# Antibody Fv substitutions against a PDZ domain-containing protein

An arginine projects from a helix of the target, a bilaterian PDZ domain-containing protein, and meets both chains of the starting antibody Fv. Around it lie acidic side chains, exposed backbone and short strands. All structures here are generated by a model, and all effects on binding are predicted from them rather than measured.

Target sequence: MTAPLLGGFGFNVKGQVSEGGQLRSLNGQLYAPLQHVSAVLPDGAAERANLRRGDRILQVNGVNVEGATHRHVVDLIKHGGDRLTMIVISVEDSEVDNSNYTSCQISCPP

Starting Fv: VH: QVQLQESGPGLVKPSETLSLTCTVSGFSVSRANWHWVRQAPGKGLEWLGVIYRSGSTKYNTPFTSRLTISVDTSKNQFSLKLSSVTAADTAVYYCARQLKSFLGHWGQGTLVTVSS VL: EIVLTQSPDFQSVTPKEKVTITCRASQSVGQALHWYQQKPDQSPKLLIKHATELQSGIPSRFSGSGSGTDFTLTINSLEAEDAATYYCQQFDDTRFTFGQGTKLEIK

The predicted pose of the binder on its target:
Amino acid sequence: MTAPLLGGFGFNVKGQVSEGGQLRSLNGQLYAPLQHVSAVLPDGAAERANLRRGDRILQVNGVNVEGATHRHVVDLIKHGGDRLTMIVISVEDSEVDNSNYTSCQISCPP
Amino acid sequence: QVQLQESGPGLVKPSETLSLTCTVSGFSVSRANWHWVRQAPGKGLEWLGVIYRSGSTKYNTPFTSRLTISVDTSKNQFSLKLSSVTAADTAVYYCARQLKSFLGHWGQGTLVTVSS
Amino acid sequence: EIVLTQSPDFQSVTPKEKVTITCRASQSVGQALHWYQQKPDQSPKLLIKHATELQSGIPSRFSGSGSGTDFTLTINSLEAEDAATYYCQQFDDTRFTFGQGTKLEIK
């Protein structure tokens, strides 16, 4: 386990501190740098929604986060309360289904 | 690529235990969350439960006392046991792989009939 | 507990026509609403994920819309192979819930 998990959702995020950056190819499409899921807590809400380590975060609660700072993404996650909807891009073969996108809803029930 | 196949007896007597196995090919059973879903003849889909990567399980409320889902990593399989069955448990049983919050890969289904 | 209610339960449709099927959630699910197609004697197949996102390999005549509690699956210019039962599904952290299904038959 690394630093405290975001909003009780049971995952961590890593990525650039700066805004912007050079476009990178991901699954055959170009994106500004994306924050990524760096850890997923076993038995947590993120695991139950099948969020995977290495998933790149494209949207948080409807907000596009391409080229966003780590702080901005974390703030968006925290300000959403006990529900989180993300669009992520899976980069590991275990989640590939011939789609560049998939989204997930993660809730932290009472 | 990823393939799921249900297997087990097609006929089970009332009060006995229904036991099914899902064999997974092309993907490690230890790396995903796995579900059982059933469908009584002429009826809709009914979610039964899930086993998570961690080994923890969650069962739909009507089945919490009768259902067990387990994994055998050495055979790359996961299984369902449903105890004390009645005719109401007659259904086609599907195994499925969770992708994010939806079920992206399904087995072909196997009909289990509960009858004397 | 979130209940998904589909409408209609059954619809007899003519080829080439536009078909709409609705799914209403008892509580908001945001965009976390998914659609499956089940053809006769087959297993369900994922059709649309996250309300609007077409699964790879699904014909473009299928589309989805909605957010919150009201969702629609649309088939533009129905084909005979689209005769099937359609289900919506949500996940509320602990429980997968399916709608009761909408059966489409070809006239």

The prefixes H: and L: mark the binder's heavy and light chains, and unprefixed residues belong to the target. Numbering is sequential along each chain and follows no antibody scheme.

## H:Asn33 to His

H:Asn33, in CDR-H1, hydrogen-bonds to the backbone of Glu47 in the target helix. Versus the starting design, the His mutant is probably the stronger binder. Histidine keeps that bond and also rests against Arg48 and Asn50, so the ring likely adds packing while doing the same polar job. This mutant becomes the running best.

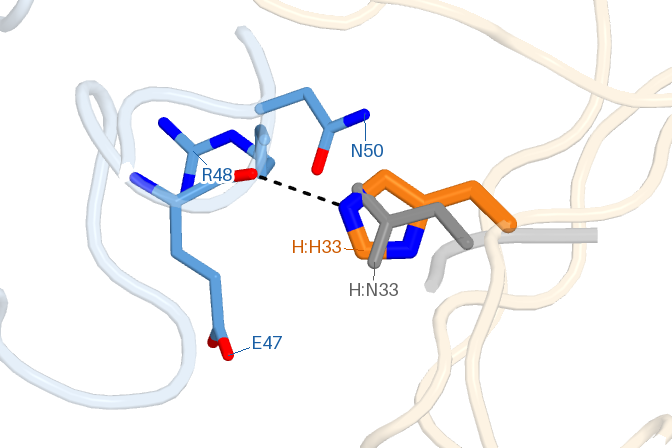
H:Asn33 to His beside Glu47, Arg48 and Asn50, with the old side chain gray, the new one orange and target residues blue. Here and below, any dashes link polar atoms that lie close in one sampled model; the discussion ignores those that don't recur across predictions.

## H:Ser54 to Asn and L:Phe91 to Ile

H:Ser54 in CDR-H2 hydrogen-bonds to Asp43, while L:Phe91 in CDR-L3 lies against Arg48 and Ala49. The double mutant is predicted to bind far more weakly than the running best and is dropped. It cannot be placed reliably on the target, so its contacts offer no explanation. Losing the aromatic ring is a plausible cause, but neither substitution is tested alone.

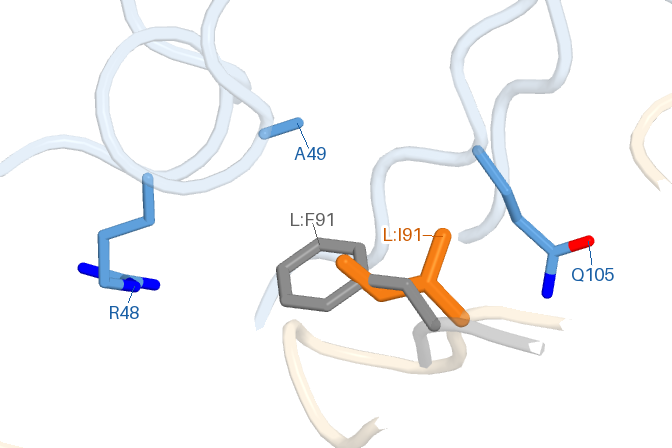
L:Phe91 to Ile with Arg48, Ala49 and Gln105.

## L:Gly30 to Val

L:Gly30, in CDR-L1, only grazes Thr85 on a target strand. The computed effect of valine on binding is an improvement, and it is carried forward. The new side chain sits against Thr85, probably covering surface that glycine cannot reach.

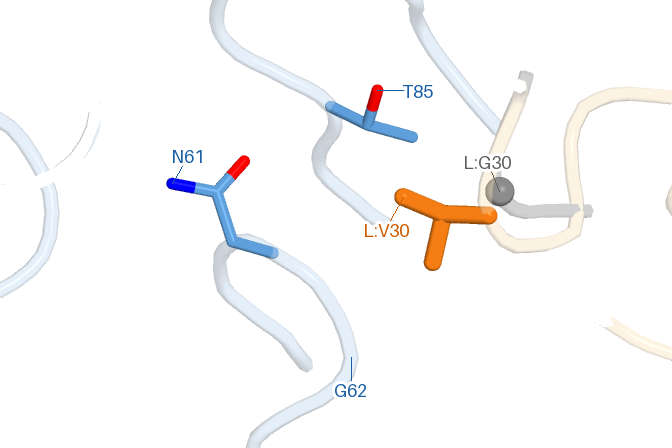
L:Gly30 to Val with Asn61, Gly62 and Thr85.

## H:Ala32 to Asn and L:Val29 to Leu

H:Ala32 in CDR-H1 has no persistent target contact, and L:Val29 in CDR-L1 just brushes Thr85 and Gln105. The pair is predicted to be favorable for binding, and both join the running best. H:Asn32 gains a hydrogen bond to Asn50, and H:Arg53 settles against Glu47 and Arg52, while L:Leu29 remains peripheral. The new bond may explain the gain, though the two contributions cannot be separated.

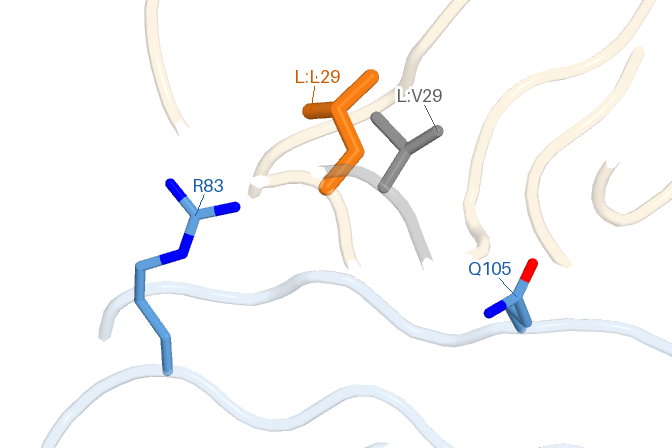
L:Val29 to Leu with Arg83 and Gln105.

## H:Tyr52 to Lys

H:Tyr52, in CDR-H2, rests on Arg48. Versus the running best, the Lys mutant is probably a far weaker binder, so tyrosine stays. Lysine still touches Arg48 and forms a salt bridge with Asp43, but H:Ser56 loses its hydrogen bond to that aspartate. An aromatic ring likely suits the arginine much better than another positive charge does.

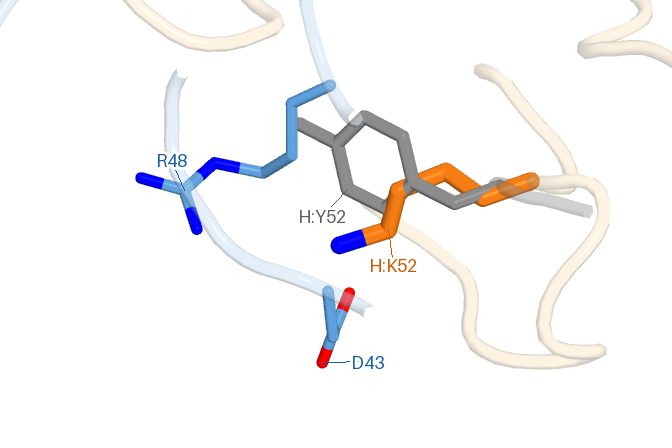
H:Tyr52 to Lys with Asp43 and Arg48.

## H:Ser54 to Asp

H:Ser54 hydrogen-bonds to Asp43 in a target loop. The mutant and the running best are expected to bind about equally, and serine is retained. Aspartate brings a like charge near Asp43, and the bonds from both H:Ser54 and H:Ser56 disappear. That tolerance suggests these bonds contribute little.

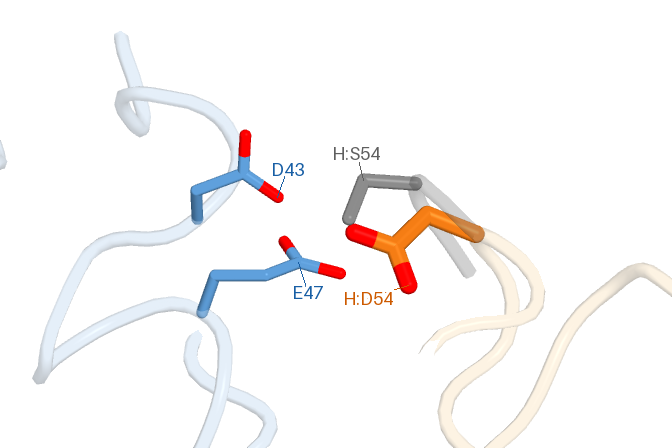
H:Ser54 to Asp with Asp43 and Glu47.

## H:Lys100 to Pro

H:Lys100, in CDR-H3, forms a salt bridge with Asp55, hydrogen-bonds to the Asn50 backbone and lies along Asn50, Val88 and Cys104. The modelled effect of proline is a large reduction in binding, and lysine stays. Proline touches only Thr102 and Cys104. It probably fails for lack of reach and charge, and may also constrain the loop.

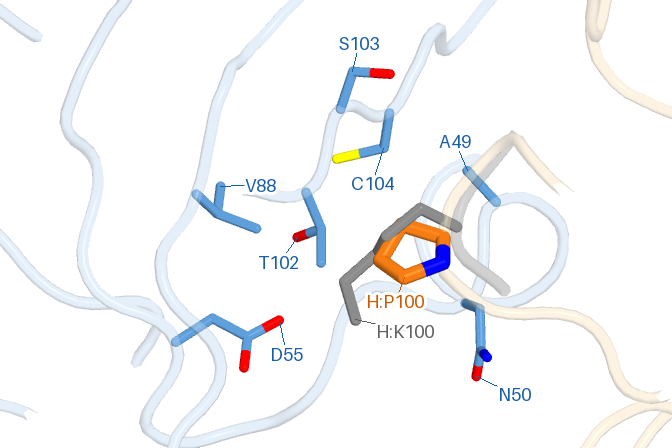
H:Lys100 to Pro with Asn50, Asp55, Val88, Thr102 and Cys104.

## H:Ser101 to His and L:Ser56 to Thr

H:Ser101 in CDR-H3 lightly contacts Ala49, Cys104 and Gln105, while L:Ser56 in CDR-L2 skims Asp97 and Asn98. Together the substitutions are predicted to be strongly unfavorable, and neither is kept. Histidine makes hydrogen bonds along Ser103, Cys104 and Gln105, and threonine meets Asp97, but H:Lys100 loses contact with Val88. The added contacts do not explain the decline, although the bulkier ring might disturb the neighboring lysine.

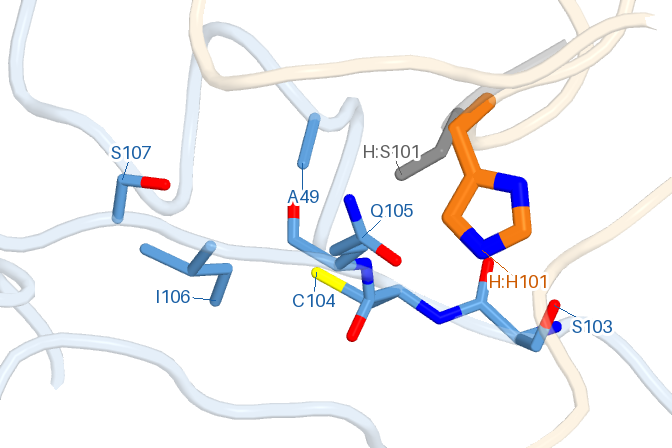
H:Ser101 to His with Ala49, Ser103, Cys104 and Gln105.

## L:Glu53 to Ile

L:Glu53, in CDR-L2, leans on Tyr101. The Ile mutant is probably as good a binder as the running best, which stays unchanged. Isoleucine gives up Tyr101 and scarcely reaches Ile87, while L:His50 gains packing there. The exchanges may roughly cancel.

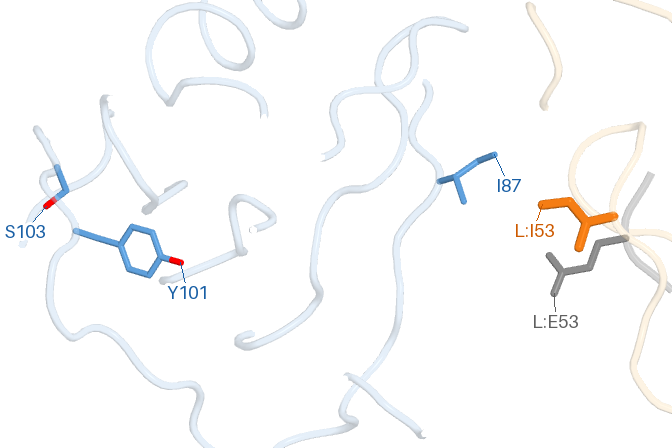
L:Glu53 to Ile with Ile87, Tyr101 and Ser103.

## H:Leu99 to Tyr

H:Leu99, in CDR-H3, contacts Glu95. Mutant and running best are predicted to bind about the same, so leucine remains. Tyrosine meets Val96 instead, apparently trading one loop contact for another of similar value.

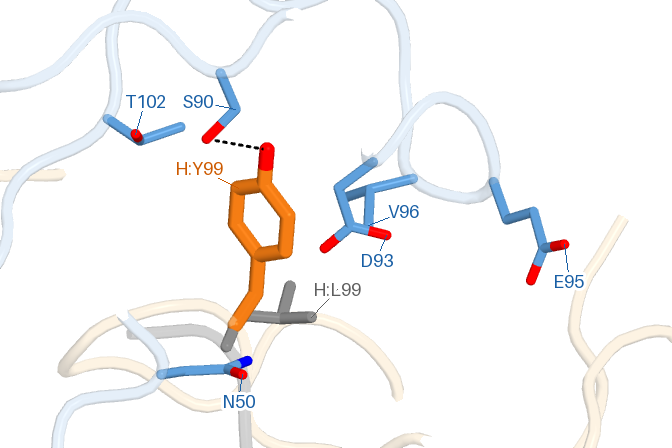
H:Leu99 to Tyr with Asn50, Glu95 and Val96.

## H:Gln98 to Val and L:Gln31 to Asn

H:Gln98 in CDR-H3 hydrogen-bonds to the Arg48 backbone and, through its own backbone, to Asn50. L:Gln31 in CDR-L1 sits at the fringe of Gln59, Thr85 and Ile87. The computed effect on binding is neutral, and the pair is not adopted. Valine loses both bonds, but H:His33 picks up the Arg48 backbone, and L:Asn31 bonds to Gln59 and touches Ile87. These gains plausibly offset the losses.

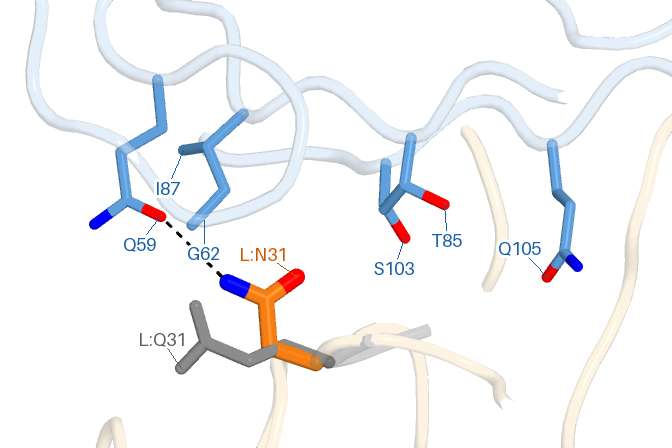
L:Gln31 to Asn with Gln59, Thr85 and Ile87.

## L:Gln31 to Glu and L:Phe91 to Glu

L:Gln31 makes only glancing contacts with the target strands, whereas L:Phe91 covers Ala49. The two glutamates are predicted to be highly unfavorable for binding and are discarded. No reliable bound arrangement emerges. Placing a charge against nonpolar Ala49 could be costly, but L:Glu31 may share the blame.

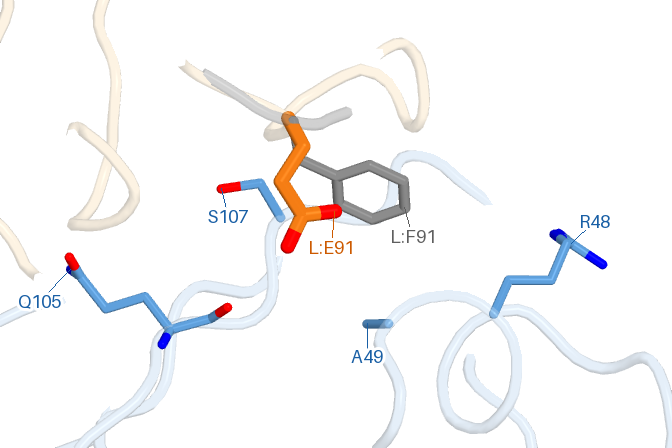
L:Phe91 to Glu, laid onto the earlier design's pose, with Arg48, Ala49, Gln105 and Ser107.

## L:Ala32 to Ser and L:Phe91 to Tyr

L:Ala32 in CDR-L1 abuts Gln105, and L:Phe91 rests on Ala49. Each substitution adds a hydroxyl. Versus the running best, this mutant is probably the weaker binder, and it is set aside. Both residues keep their packing, with serine also bonding to Gln105 and tyrosine to the Arg48 backbone. Those bonds may not repay the cost of stripping water from the hydroxyls.

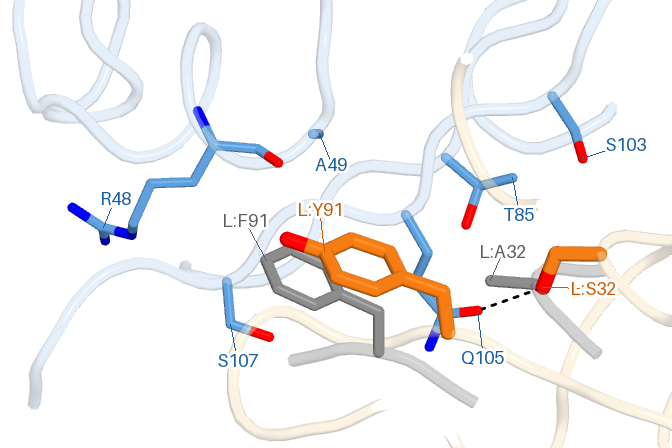
L:Phe91 to Tyr and L:Ala32 to Ser with Arg48, Ala49 and Gln105.

## H:Asn32 to Ser and L:Asp93 to Asn

H:Asn32 hydrogen-bonds to Asn50, while L:Asp93 in CDR-L3 forms a salt bridge with Arg48 and touches Pro109. The mutant is expected to bind about as well as the running best, and neither substitution is carried forward from it. Serine loses the Asn50 bond. L:Asn93 replaces the salt bridge with hydrogen bonds to Arg48 and the Ala45 backbone, and nestles against both residues and Ser107. A loss on one chain may mask a gain on the other.

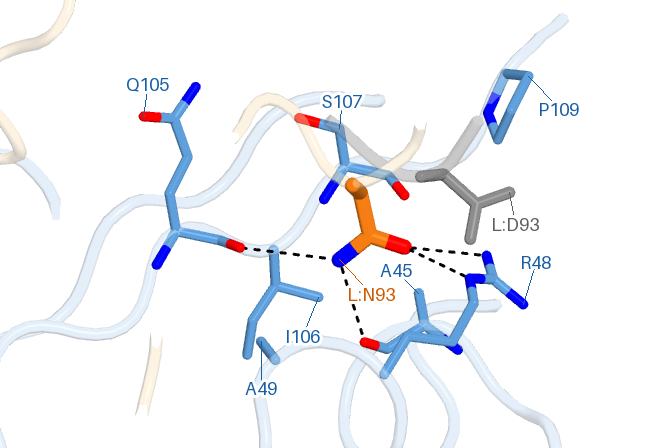
L:Asp93 to Asn with Ala45, Arg48, Ser107 and Pro109.

## H:Phe102 to Leu and L:Asp93 to Asn

H:Phe102, in CDR-H3, makes no lasting contact with the target, and L:Asp93 pairs with Arg48. The predicted effect on binding is an improvement, and both substitutions are kept. L:Asn93 again engages Ala45, Arg48 and Ser107, and here its backbone also bonds to Arg48. H:Leu102 likewise has no lasting contact, so any effect it has is presumably indirect. Elsewhere, H:Phe27 reaches Val96 and L:Phe91 regains Arg48. Neither substitution is isolated, so the credit belongs to the pair.

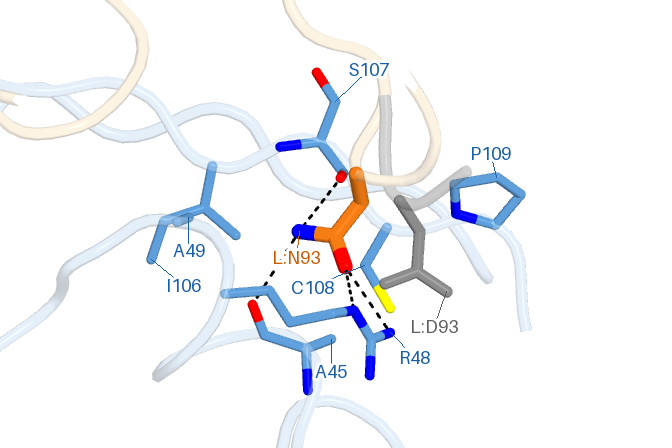
L:Asp93 to Asn with Ala45, Arg48, Ala49, Ser107 and Pro109.

## The combined substitutions

The best design carries H:Ala32 to Asn, H:Asn33 to His, H:Phe102 to Leu, L:Val29 to Leu, L:Gly30 to Val and L:Asp93 to Asn. It is predicted to bind far better than the start, and its interface is modelled with confidence.

Final Fv: VH: QVQLQESGPGLVKPSETLSLTCTVSGFSVSRNHWHWVRQAPGKGLEWLGVIYRSGSTKYNTPFTSRLTISVDTSKNQFSLKLSSVTAADTAVYYCARQLKSLLGHWGQGTLVTVSS VL: EIVLTQSPDFQSVTPKEKVTITCRASQSLVQALHWYQQKPDQSPKLLIKHATELQSGIPSRFSGSGSGTDFTLTINSLEAEDAATYYCQQFDNTRFTFGQGTKLEIK

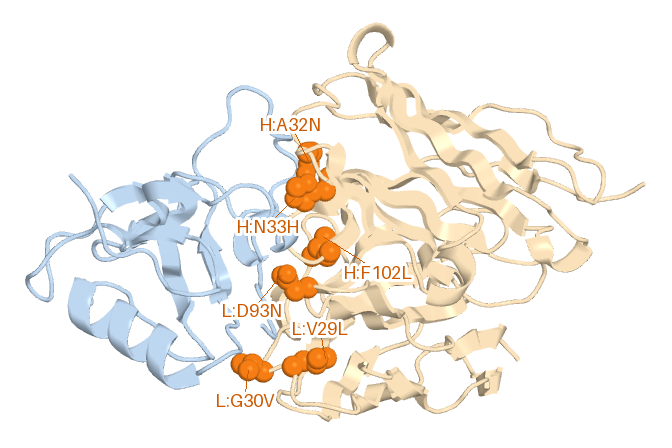
The whole final complex, with the target pale blue, the binder pale orange and side chains that differ from the start as orange spheres.

## What the predictions favor

The predictions favor surrounding Arg48 and its helix with rings and neutral hydrogen-bonding groups: H:His33, H:Tyr52, L:Phe91 and, in combination with H:Leu102, L:Asn93. They also favor the long, positive H:Lys100 reaching Asp55 and the small, hydrophobic L:Val30 against Thr85. The amide of H:Asn32 appears to suit Asn50, though that evidence comes from paired substitutions.

H:Ser54, H:Leu99 and L:Glu53 each tolerate the replacement tested alone. The changes to avoid are lysine in place of H:Tyr52 and proline in place of H:Lys100. Extra bulk at H:Ser101 is suspect, as is replacing L:Phe91, since every pair that includes such a change lowers predicted binding, even when it adds hydrogen bonds.